# Reading a nanobody interface, mutation by mutation

The target is a bacterial HTH araC/xylS-type domain-containing protein, possibly just one domain of it. The site is mostly helical, with a few loop residues, and mixes hydrophobic, polar and charged side chains.

Target sequence: MNPVQKALWFVEGHLQNDLSLESIAAACHVSPYHLTRAFAATMGLSLMRYVRARRLSEAAQRLAAGADDILTIALDYQYGSHEAFTRAFRERFERTPEQVRAQGYLAELSLKD

Starting nanobody (VHH), 117 residues: QVQLQESGGGLVQPGGSLRLSCAASGSIASLLMVGWYRQAPGKQREPVAISFLIVGEMYAEPVKGRFTISRDNAQNKVYLQMNSLKPEDTAVYYCWLLGLDLYTQSWGQGTQVTVSS

Here is the predicted structure of the unmutated complex.
């Protein structure tokens, strides 16, 4: 579907920018309602859950590569604090950002869903 | 973890063509995305071409009509055919994949493409 394809491209190019349902829908030239329905029907998860998952995955890659400042990473992906970022990160990866940075890789992380 | 290795880069004159190849160490048939990114000196890495499992292919505007992504699921390879090359296409090109879990991803080591007159 054209709207879902456009949304995927836009999100992947803007993970460090402010992303809202409204801004993504505007970039795709469709209503937020239409995009929400089309994305969920095609992808099997909500658009904003997709955005959150992708941001955390990109953050994890930066941490594994040795990124120095966890707060900078959190702010880059639009978390309001280190603590909010750490909680979301642990929920998804069952590891803290500090643990992933110290390990230097993401192998053997258990993903639930 | 799937490992990716690019080949086919090199030096080419403007207007020339190159075909990049990316060999994967595992299956690419059920991946959400496979694609090509590039990074020029002093610039951020940017998407060039992405093949989505469900919704076809998309290209960055500067390469539309000149570049074509394709994949061979049987051989676990991804290709980028680059035609009508311009100096602005000079960059390191990286193969990339993203799994259906939205977490499992891999990057190749990169292959240099230099377009120079």
């Amino acid at each position: 579907m054209n709207p879902v394809q456009k949304a995927l491209w836009f999100v992947e190019g803007h993970l460090q920018n402010d992303l809202s349902l409204e801004s993504i829908a505007a970039a795709c030239h469709v209503s937020p309602y239409h995009l929400t329905r089309a994305f969920a029907a095609t992808m099997g998860l909500s658009l904003m859950r997709y955005v959150r998952a992708r941001r955390l995955s990109e953050a994890a890659q930066r941490l594994a590569a040795g990124a120095d400042d966890i707060l900078t990473i959190a702010l880059d992906y639009q978390y309001g604090s280190h603590e909010a970022f750490t909680r979301a990160f642990r929920e998804r990866f069952e590891r803290t950002p500090e643990q992933v940075r110290a390990q230097g890789y993401l192998a053997e992380l258990s993903l639930k869903d | 973890q799937v490992q990716l290795q690019e080949s086919g880069g090199g030096l080419v004159q403007p207007g020339g063509s190159l075909r990049l190849s990316c060999a994967a160490s595992g299956s690419i048939a059920s991946l959400l995305m496979v694609g090509w990114y590039r990074q020029a000196p002093g610039k951020q890495r940017e998407p060039v071409a992405i093949s989505f499992l469900i919704v076809g292919e998309m290209y960055a505007e500067p390469v539309k009509g000149r570049f074509t992504i394709s994949r061979d699921n049987a051989q676990n390879k991804v290709y980028l055919q680059m035609n009508s090359l311009k100096p602005e296409d000079t960059a390191v090109y990286y193969c990339w994949l993203l799994g259906l879990d939205l977490y499992t991803q891999s990057w190749g080591q990169g292959t240099q493409v230099t377009v120079s007159s």

All structures and binding outcomes here come from computation, and none is measured. Residues are numbered sequentially along each chain, not by an antibody scheme. Every mutation is in the binder, and each trial is built on and compared with the current lead, the best design so far.

## Trial 1

What happens when CDR2 takes two leucines, p.Phe52Leu and p.Glu57Leu?

Result: The design ranks lower. Binder Leu52 keeps the phenylalanine's contact with target Leu8 but not with Gln5, and binder position 57 loses its backbone hydrogen bond to that same glutamine. A looser hold there may explain the drop, though either mutation could be responsible.

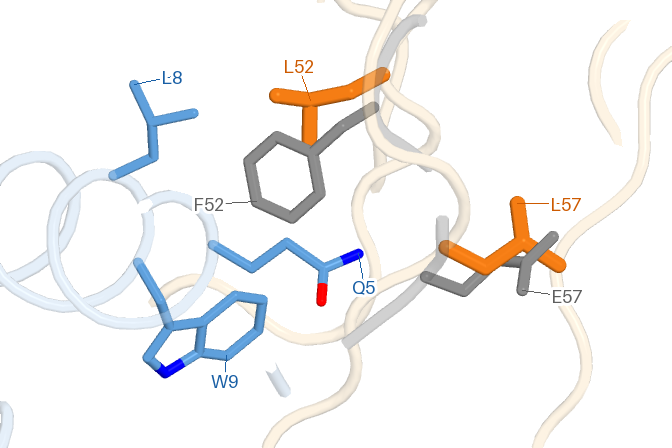
p.Phe52Leu and p.Glu57Leu, with old side chains gray, new ones orange, and target Gln5, Leu8 and Trp9 blue. Each close-up shows one of several predicted models, with close polar atoms joined by dashes; a bond that most other predictions lack is treated as absent in the text.

## Trial 2

How does a long, positive side chain fare in CDR2, with p.Val55Arg?

Result: It ranks higher and becomes the current lead. Arginine keeps the backbone hydrogen bond to target Gln5 but gives up valine's packing, and binder Glu57 loses its own bond there. Meanwhile binder Ile54 settles against target Val4 and Gln5, so the benefit may be indirect.

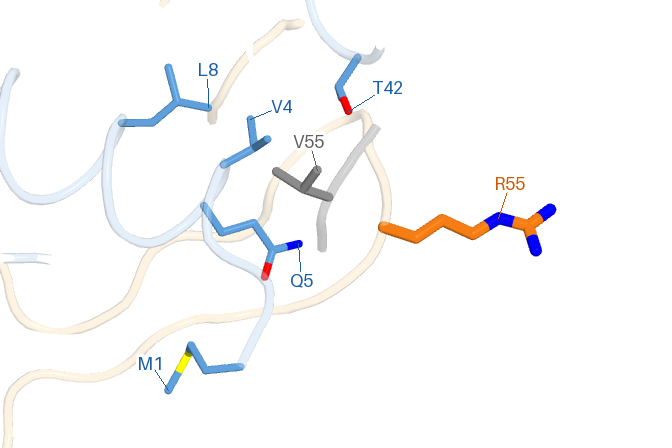
p.Val55Arg near target Val4, Gln5 and Leu8.

## Trial 3

Can a small hydroxyl side chain replace a CDR2 ring, with p.Phe52Ser?

Result: This variant ranks far lower. Packing against target Gln5 and Leu8 gives way to hydrogen bonds to Gln5, from the serine and the backbone of binder Gly56. In this lead, those bonds seem a poor substitute for nonpolar contact.

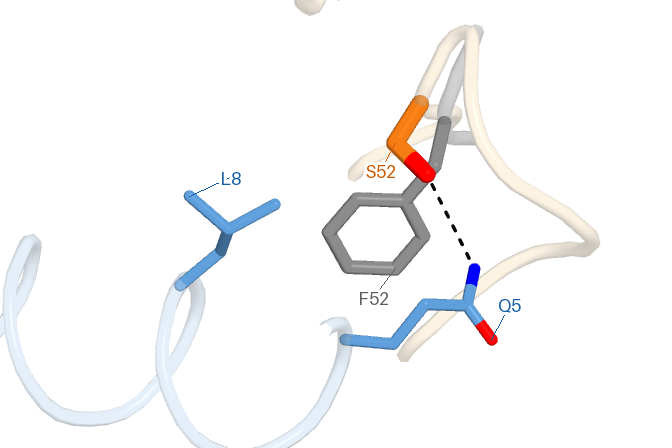
p.Phe52Ser beside target Gln5 and Leu8.

## Trial 4

What follows from combining p.Ile54Asn, p.Gly56Ile, p.Leu102Pro and p.Tyr103Gln across CDR2 and CDR3?

Result: The combination ranks far lower, and its placement on the target is uncertain. In the lead, binder Ile54, Leu102 and Tyr103 all supply packing, and the Leu102 backbone bonds to target Arg54 and Ser57. Proline could disturb that backbone, but no mutation can be singled out.

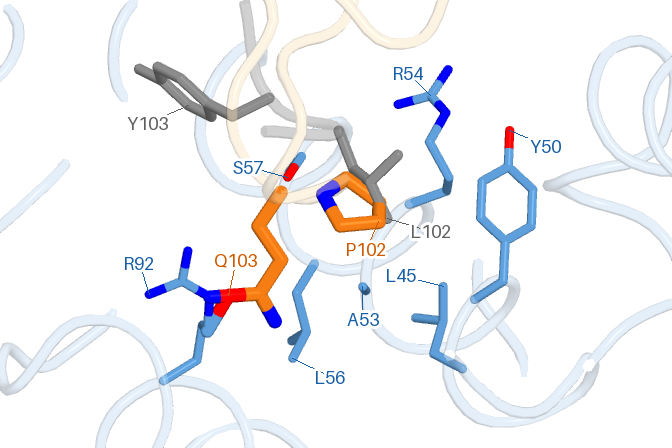
p.Leu102Pro and p.Tyr103Gln with target Tyr50, Ala53, Arg54 and Ser57.

## Trial 5

What does a negative charge do in CDR3, with p.Leu98Asp?

Result: The design ranks far lower. Leucine rests against target Arg54, whereas aspartate hydrogen-bonds to target Tyr50 instead of pairing with the arginine. The binder shifts, gaining framework contacts while its Ile54 leaves target Val4 and Thr42. Arginine has a hydrocarbon stem, and here it appears to suit a nonpolar partner.

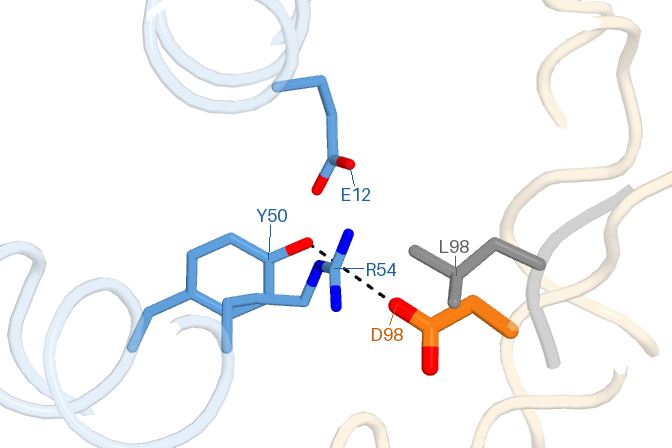
p.Leu98Asp among target Glu12, Tyr50 and Arg54.

## Trial 6

How do p.Phe52Asn, p.Arg55His, p.Met58Val and p.Tyr103Asp fare together?

Result: They rank far lower, and no reliable arrangement of the complex emerges. The binder loses two rings that pack against the target, plus a methionine lying along target Met1, Gln5, Lys6 and Trp9. Stripping surface from CDR2 and CDR3 at once is a plausible cause.

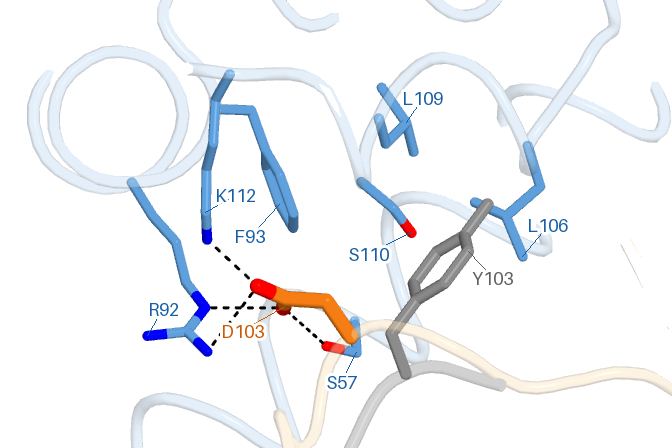
p.Tyr103Asp near target Ser57, Arg92, Phe93 and Leu106.

## Trial 7

What comes of replacing leucines in CDR1 and CDR3, with p.Leu31Ala and p.Leu100Arg?

Result: The rank is about the same, so the lead stays. Neither position makes lasting contact with the target before or after, which probably explains the tolerance. Binder Tyr103 gains a hydrogen bond to the backbone of target Leu106, without evident benefit.

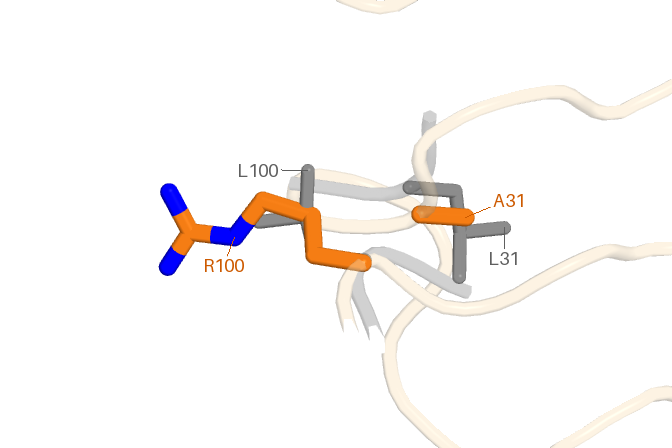
p.Leu31Ala and p.Leu100Arg, with no target residue near enough to draw.

## Trial 8

What about p.Leu32Thr in CDR1 with p.Tyr103Phe in CDR3?

Result: The pair ranks lower. The shorter threonine nearly loses leucine's contact with target Met43. Binder Phe103 leaves target Gln61 but stays against Phe93 and Leu106 and adds Leu109 and Leu111. With the ring still well surrounded, the CDR1 loss is a reasonable suspect, though it is never tested alone.

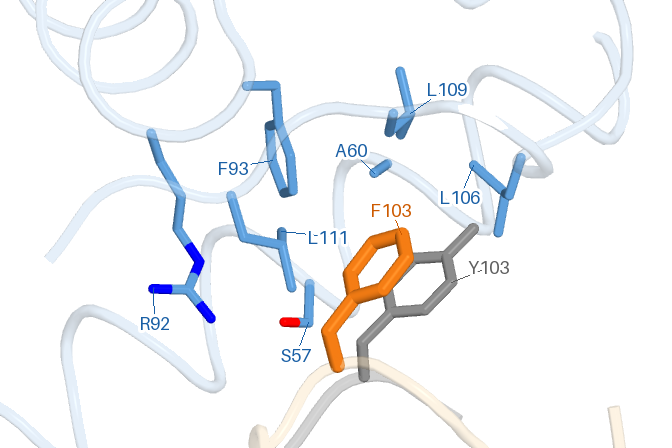
p.Tyr103Phe among target Phe93, Leu106, Leu109 and Leu111.

## Trial 9

Where do p.Ile50Val, p.Ile54Gln, p.Leu98Phe and p.Tyr103Phe leave the design?

Result: It ranks lower. Binder Val50 and Phe98 retain contact with target Trp9 and Arg54, respectively. However, binder Gln54 loses isoleucine's packing, and Phe103 trades the tyrosine's partners for target Arg92. New polar contacts from the framework apparently fail to compensate.

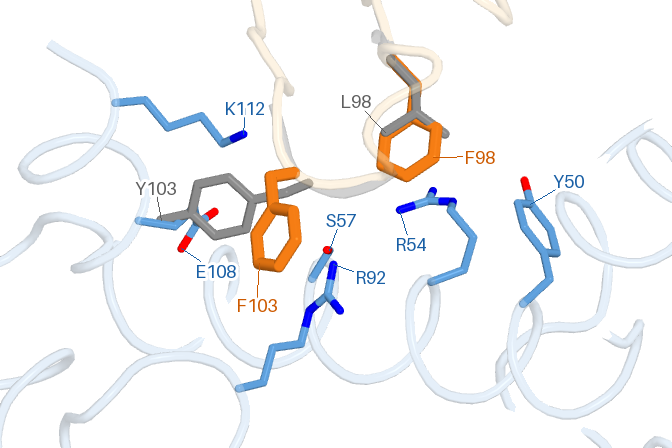
p.Leu98Phe and p.Tyr103Phe near target Tyr50, Arg54 and Arg92, with the old binder overlaid on the new pose.

## Trial 10

How does lysine fare at the base of CDR3, with p.Trp96Lys?

Result: It ranks far lower. The tryptophan only grazes target Glu12, while lysine forms salt bridges with target Glu12 and Glu58. It also sits close to the positive target Arg54. Repulsion, or losing a ring that may support the loop, could outweigh the new pairings.

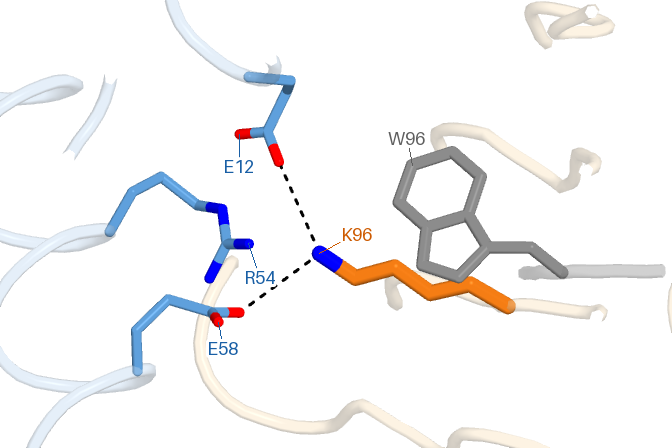
p.Trp96Lys with target Glu12, Arg54 and Glu58.

## Trial 11

What if CDR1 gains bulk and CDR2 loses some, with p.Met33Tyr and p.Ile54Val?

Result: Together they rank far lower. Binder Tyr33 keeps contact with target Glu12, adds Leu8 and hydrogen-bonds to Tyr50. Binder Val54, though, loses the packing on target Val4, Gln5 and Thr42. Either the shorter reach or the cost of fitting a rigid ring could be responsible.

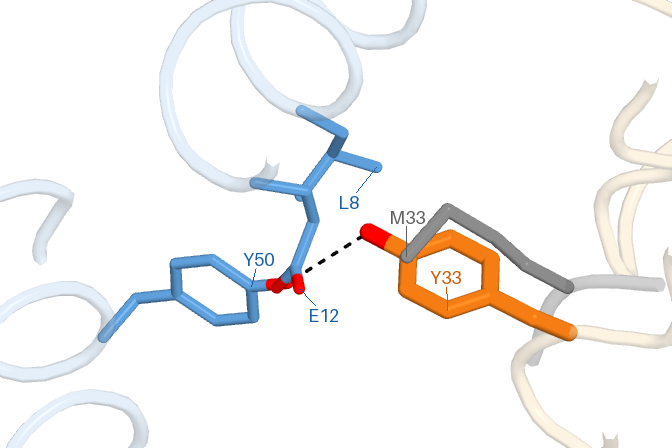
p.Met33Tyr beside target Leu8, Glu12 and Tyr50.

## Trial 12

What happens when two tyrosines change, through p.Tyr59Trp and p.Tyr103Ser?

Result: The variant ranks lower. Binder position 59 only brushes target Trp9 with either ring. Binder Ser103 hydrogen-bonds to target Ser57 and Arg92 and touches Leu111, but no longer covers Phe93 and Leu106. That lost hydrophobic contact seems the likelier cost.

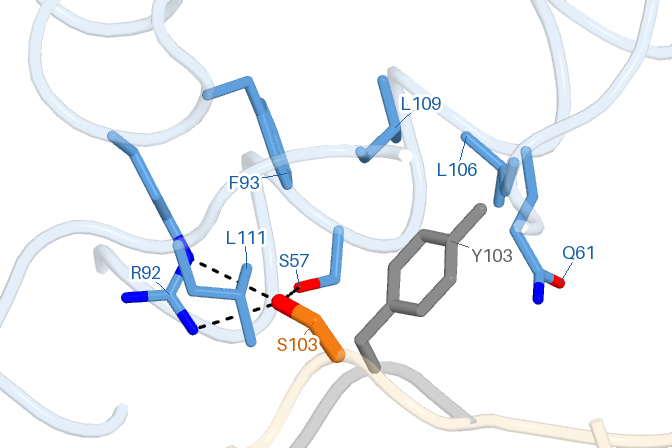
p.Tyr103Ser with target Ser57, Arg92, Phe93 and Leu106.

## Trial 13

Does a branched hydroxyl side chain suit CDR2, with p.Phe52Thr?

Result: Threonine ranks far lower. Like serine, it hydrogen-bonds to target Gln5 and loses contact with target Leu8. Leucine kept that contact in trial 1 and its design fell less, suggesting that this lead depends on nonpolar bulk here.

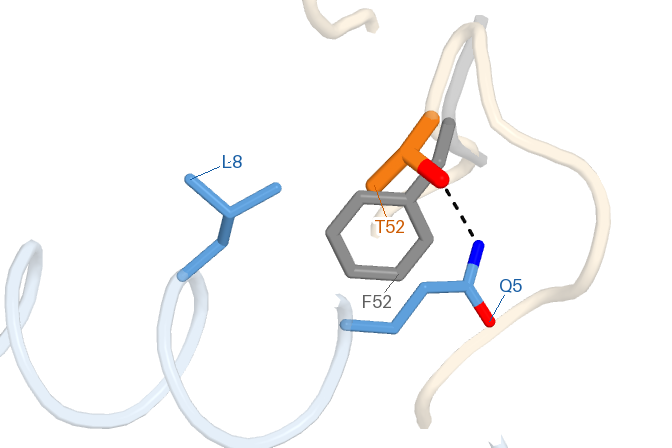
p.Phe52Thr beside target Gln5 and Leu8.

## Trial 14

Can a ring stand in for a flexible CDR2 side chain, with p.Met58Phe?

Result: The design ranks far lower. Phenylalanine keeps methionine's contacts with target Lys6 and Trp9 but misses Met1 and Gln5, and binder Ile54 and Leu102 also lose contacts. Methionine can probably follow this surface as a flat ring cannot.

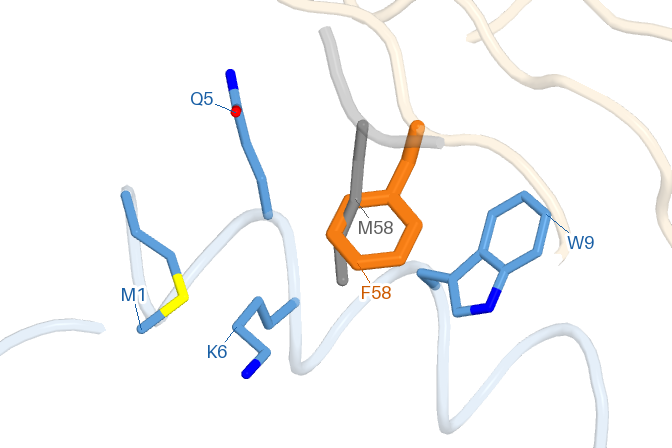
p.Met58Phe with target Met1, Gln5, Lys6 and Trp9.

## Trial 15

What is the joint effect of p.Phe52Ser, p.Arg55Val, p.Leu100Arg and p.Leu102Ile?

Result: The design ranks higher, and all four mutations pass into the current lead. The binder shifts, its framework Tyr37 hydrogen-bonding to target Glu12 and its Arg45 pairing with target Glu58. Binder Val55 again packs against target Gln5. Binder Ile102 adds target Leu45 to Tyr50 and Ala53, but loses leucine's backbone bonds.

Binder Ser52 and Arg100 make no stable target contact. Serine alone was costly in trial 3, so the shifted arrangement may remove the need for the ring. No single mutation can take the credit.

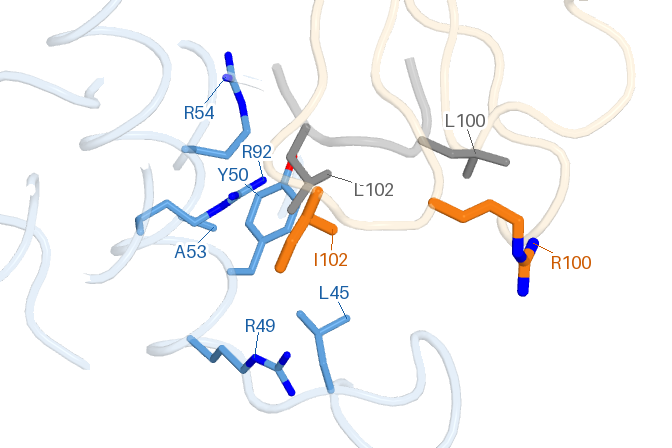
p.Leu102Ile and p.Leu100Arg with target Leu45, Tyr50 and Ala53.

## Trial 16

How do p.Leu31Ala in CDR1 and the charge-removing p.Asp101Gln in CDR3 fare?

Result: The pair ranks higher, giving a new current lead. Binder position 31 still lacks lasting contact, while Gln101 gives up aspartate's salt bridge to target Arg92 and merely grazes target Leu111.

The binder shifts again, losing the framework bonds just gained. Its Met33 moves from target Tyr50 to Leu8 and Glu12, and its Ile102 backbone bonds to target Ser57. The gain may come from this reseating, since neither new side chain contributes much contact.

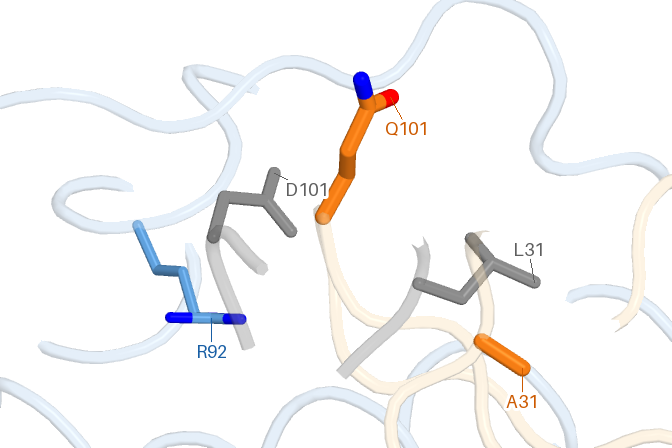
p.Asp101Gln and p.Leu31Ala, with target Arg92.

## Trial 17

What does trimming one carbon from CDR2 do, with p.Ile50Val?

Result: The design ranks about level, and the lead keeps isoleucine. Both side chains lie against target Trp9, so either branched shape seems adequate. Elsewhere, binder Val55 gains packing and Met33 loses it.

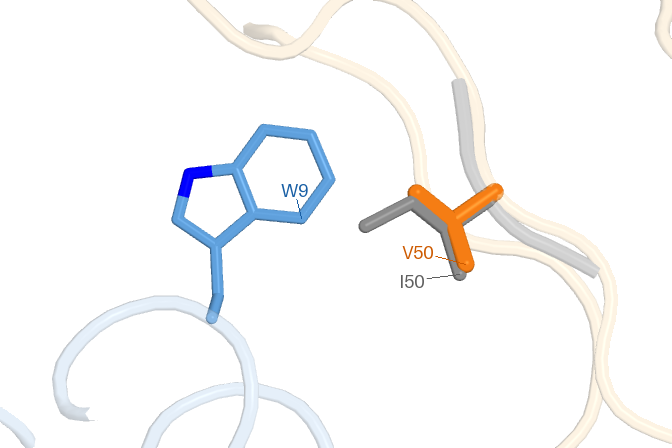
p.Ile50Val beside target Trp9.

## Trial 18

How does an acidic side chain fare in CDR2, with p.Met58Asp?

Result: It ranks lower. Aspartate still meets target Gln5 and Trp9 but falls short of Met1. Binder Met33, Ile54 and Ala60 lose contacts too. As in trial 14, methionine's flexible, nonpolar reach appears useful.

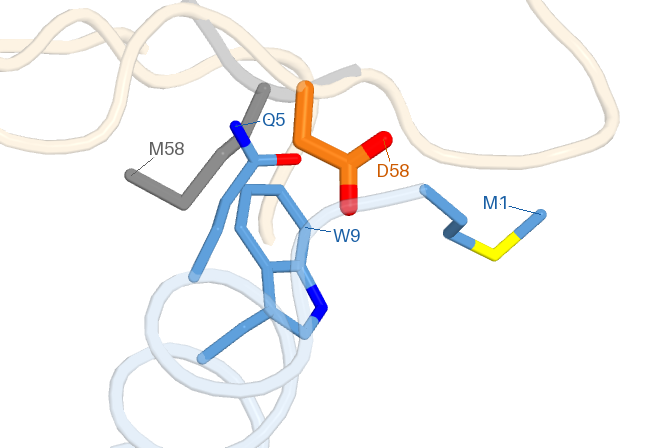
p.Met58Asp with target Met1, Gln5 and Trp9.

## Trial 19

What changes with a smaller CDR2 ring, p.Tyr59His?

Result: The rank is essentially unchanged, and the lead stays. Tyrosine skims target Met1 and Trp9, and histidine skims only Trp9, so there is probably little contact at stake.

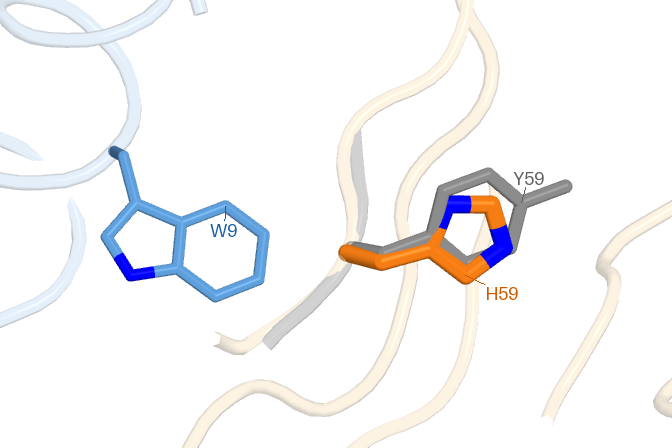
p.Tyr59His near target Trp9.

## The final design and what the target favors

The best design is the lead from trial 16, which ranks far higher than the start and has a confidently predicted interface. It carries p.Leu31Ala, p.Phe52Ser, p.Leu100Arg, p.Asp101Gln and p.Leu102Ile, with position 55 back to its original valine.

Final sequence: QVQLQESGGGLVQPGGSLRLSCAASGSIASALMVGWYRQAPGKQREPVAISSLIVGEMYAEPVKGRFTISRDNAQNKVYLQMNSLKPEDTAVYYCWLLGRQIYTQSWGQGTQVTVSS

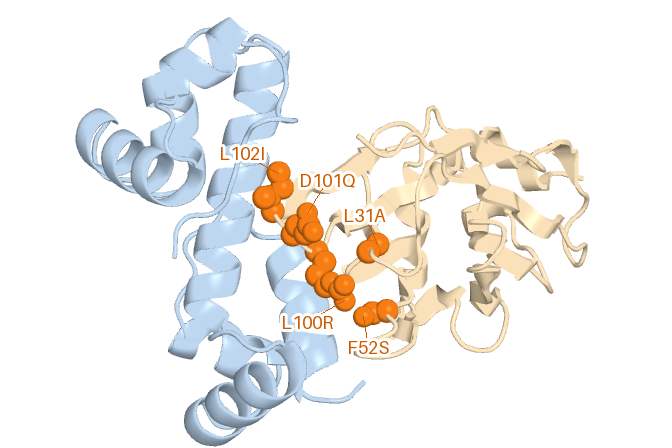
The final complex, with the target pale blue, the binder pale orange, and side chains that differ from the start as orange spheres.

Around the target's first helix, the predictions favor nonpolar coverage. Binder Pro47, Ile50, Met58 and Ala60 gather on target Trp9, with flexible methionine preferred at 58 and valine tolerated at 50. The backbones of binder Val55 and Glu57 hold target Gln5. Binder Leu32, Met33 and Ile54 cover target Met43, Leu8 and Thr42, respectively, and look worth keeping, although they change only in combinations.

In CDR3, the predictions favor tryptophan over lysine at 96, a nonpolar Leu98 against target Arg54, and probably an aliphatic 102 beside an aromatic 103. In the final model, the backbone of binder Ile102 bonds to target Ser57 and Arg92, while binder Tyr103 now lies against target Tyr50, Ala53 and Arg54. Binder Gln105 adds hydrogen bonds to target Arg54, Glu58 and Gln61.

The predictions generally disfavor trading packed hydrophobic side chains for small polar or charged ones, even when new hydrogen bonds appear. Binder positions 31, 59 and 100 are more forgiving. Position 52 depends on context: phenylalanine is favored in the earlier leads, yet serine is accepted once other mutations accompany it and the binder shifts.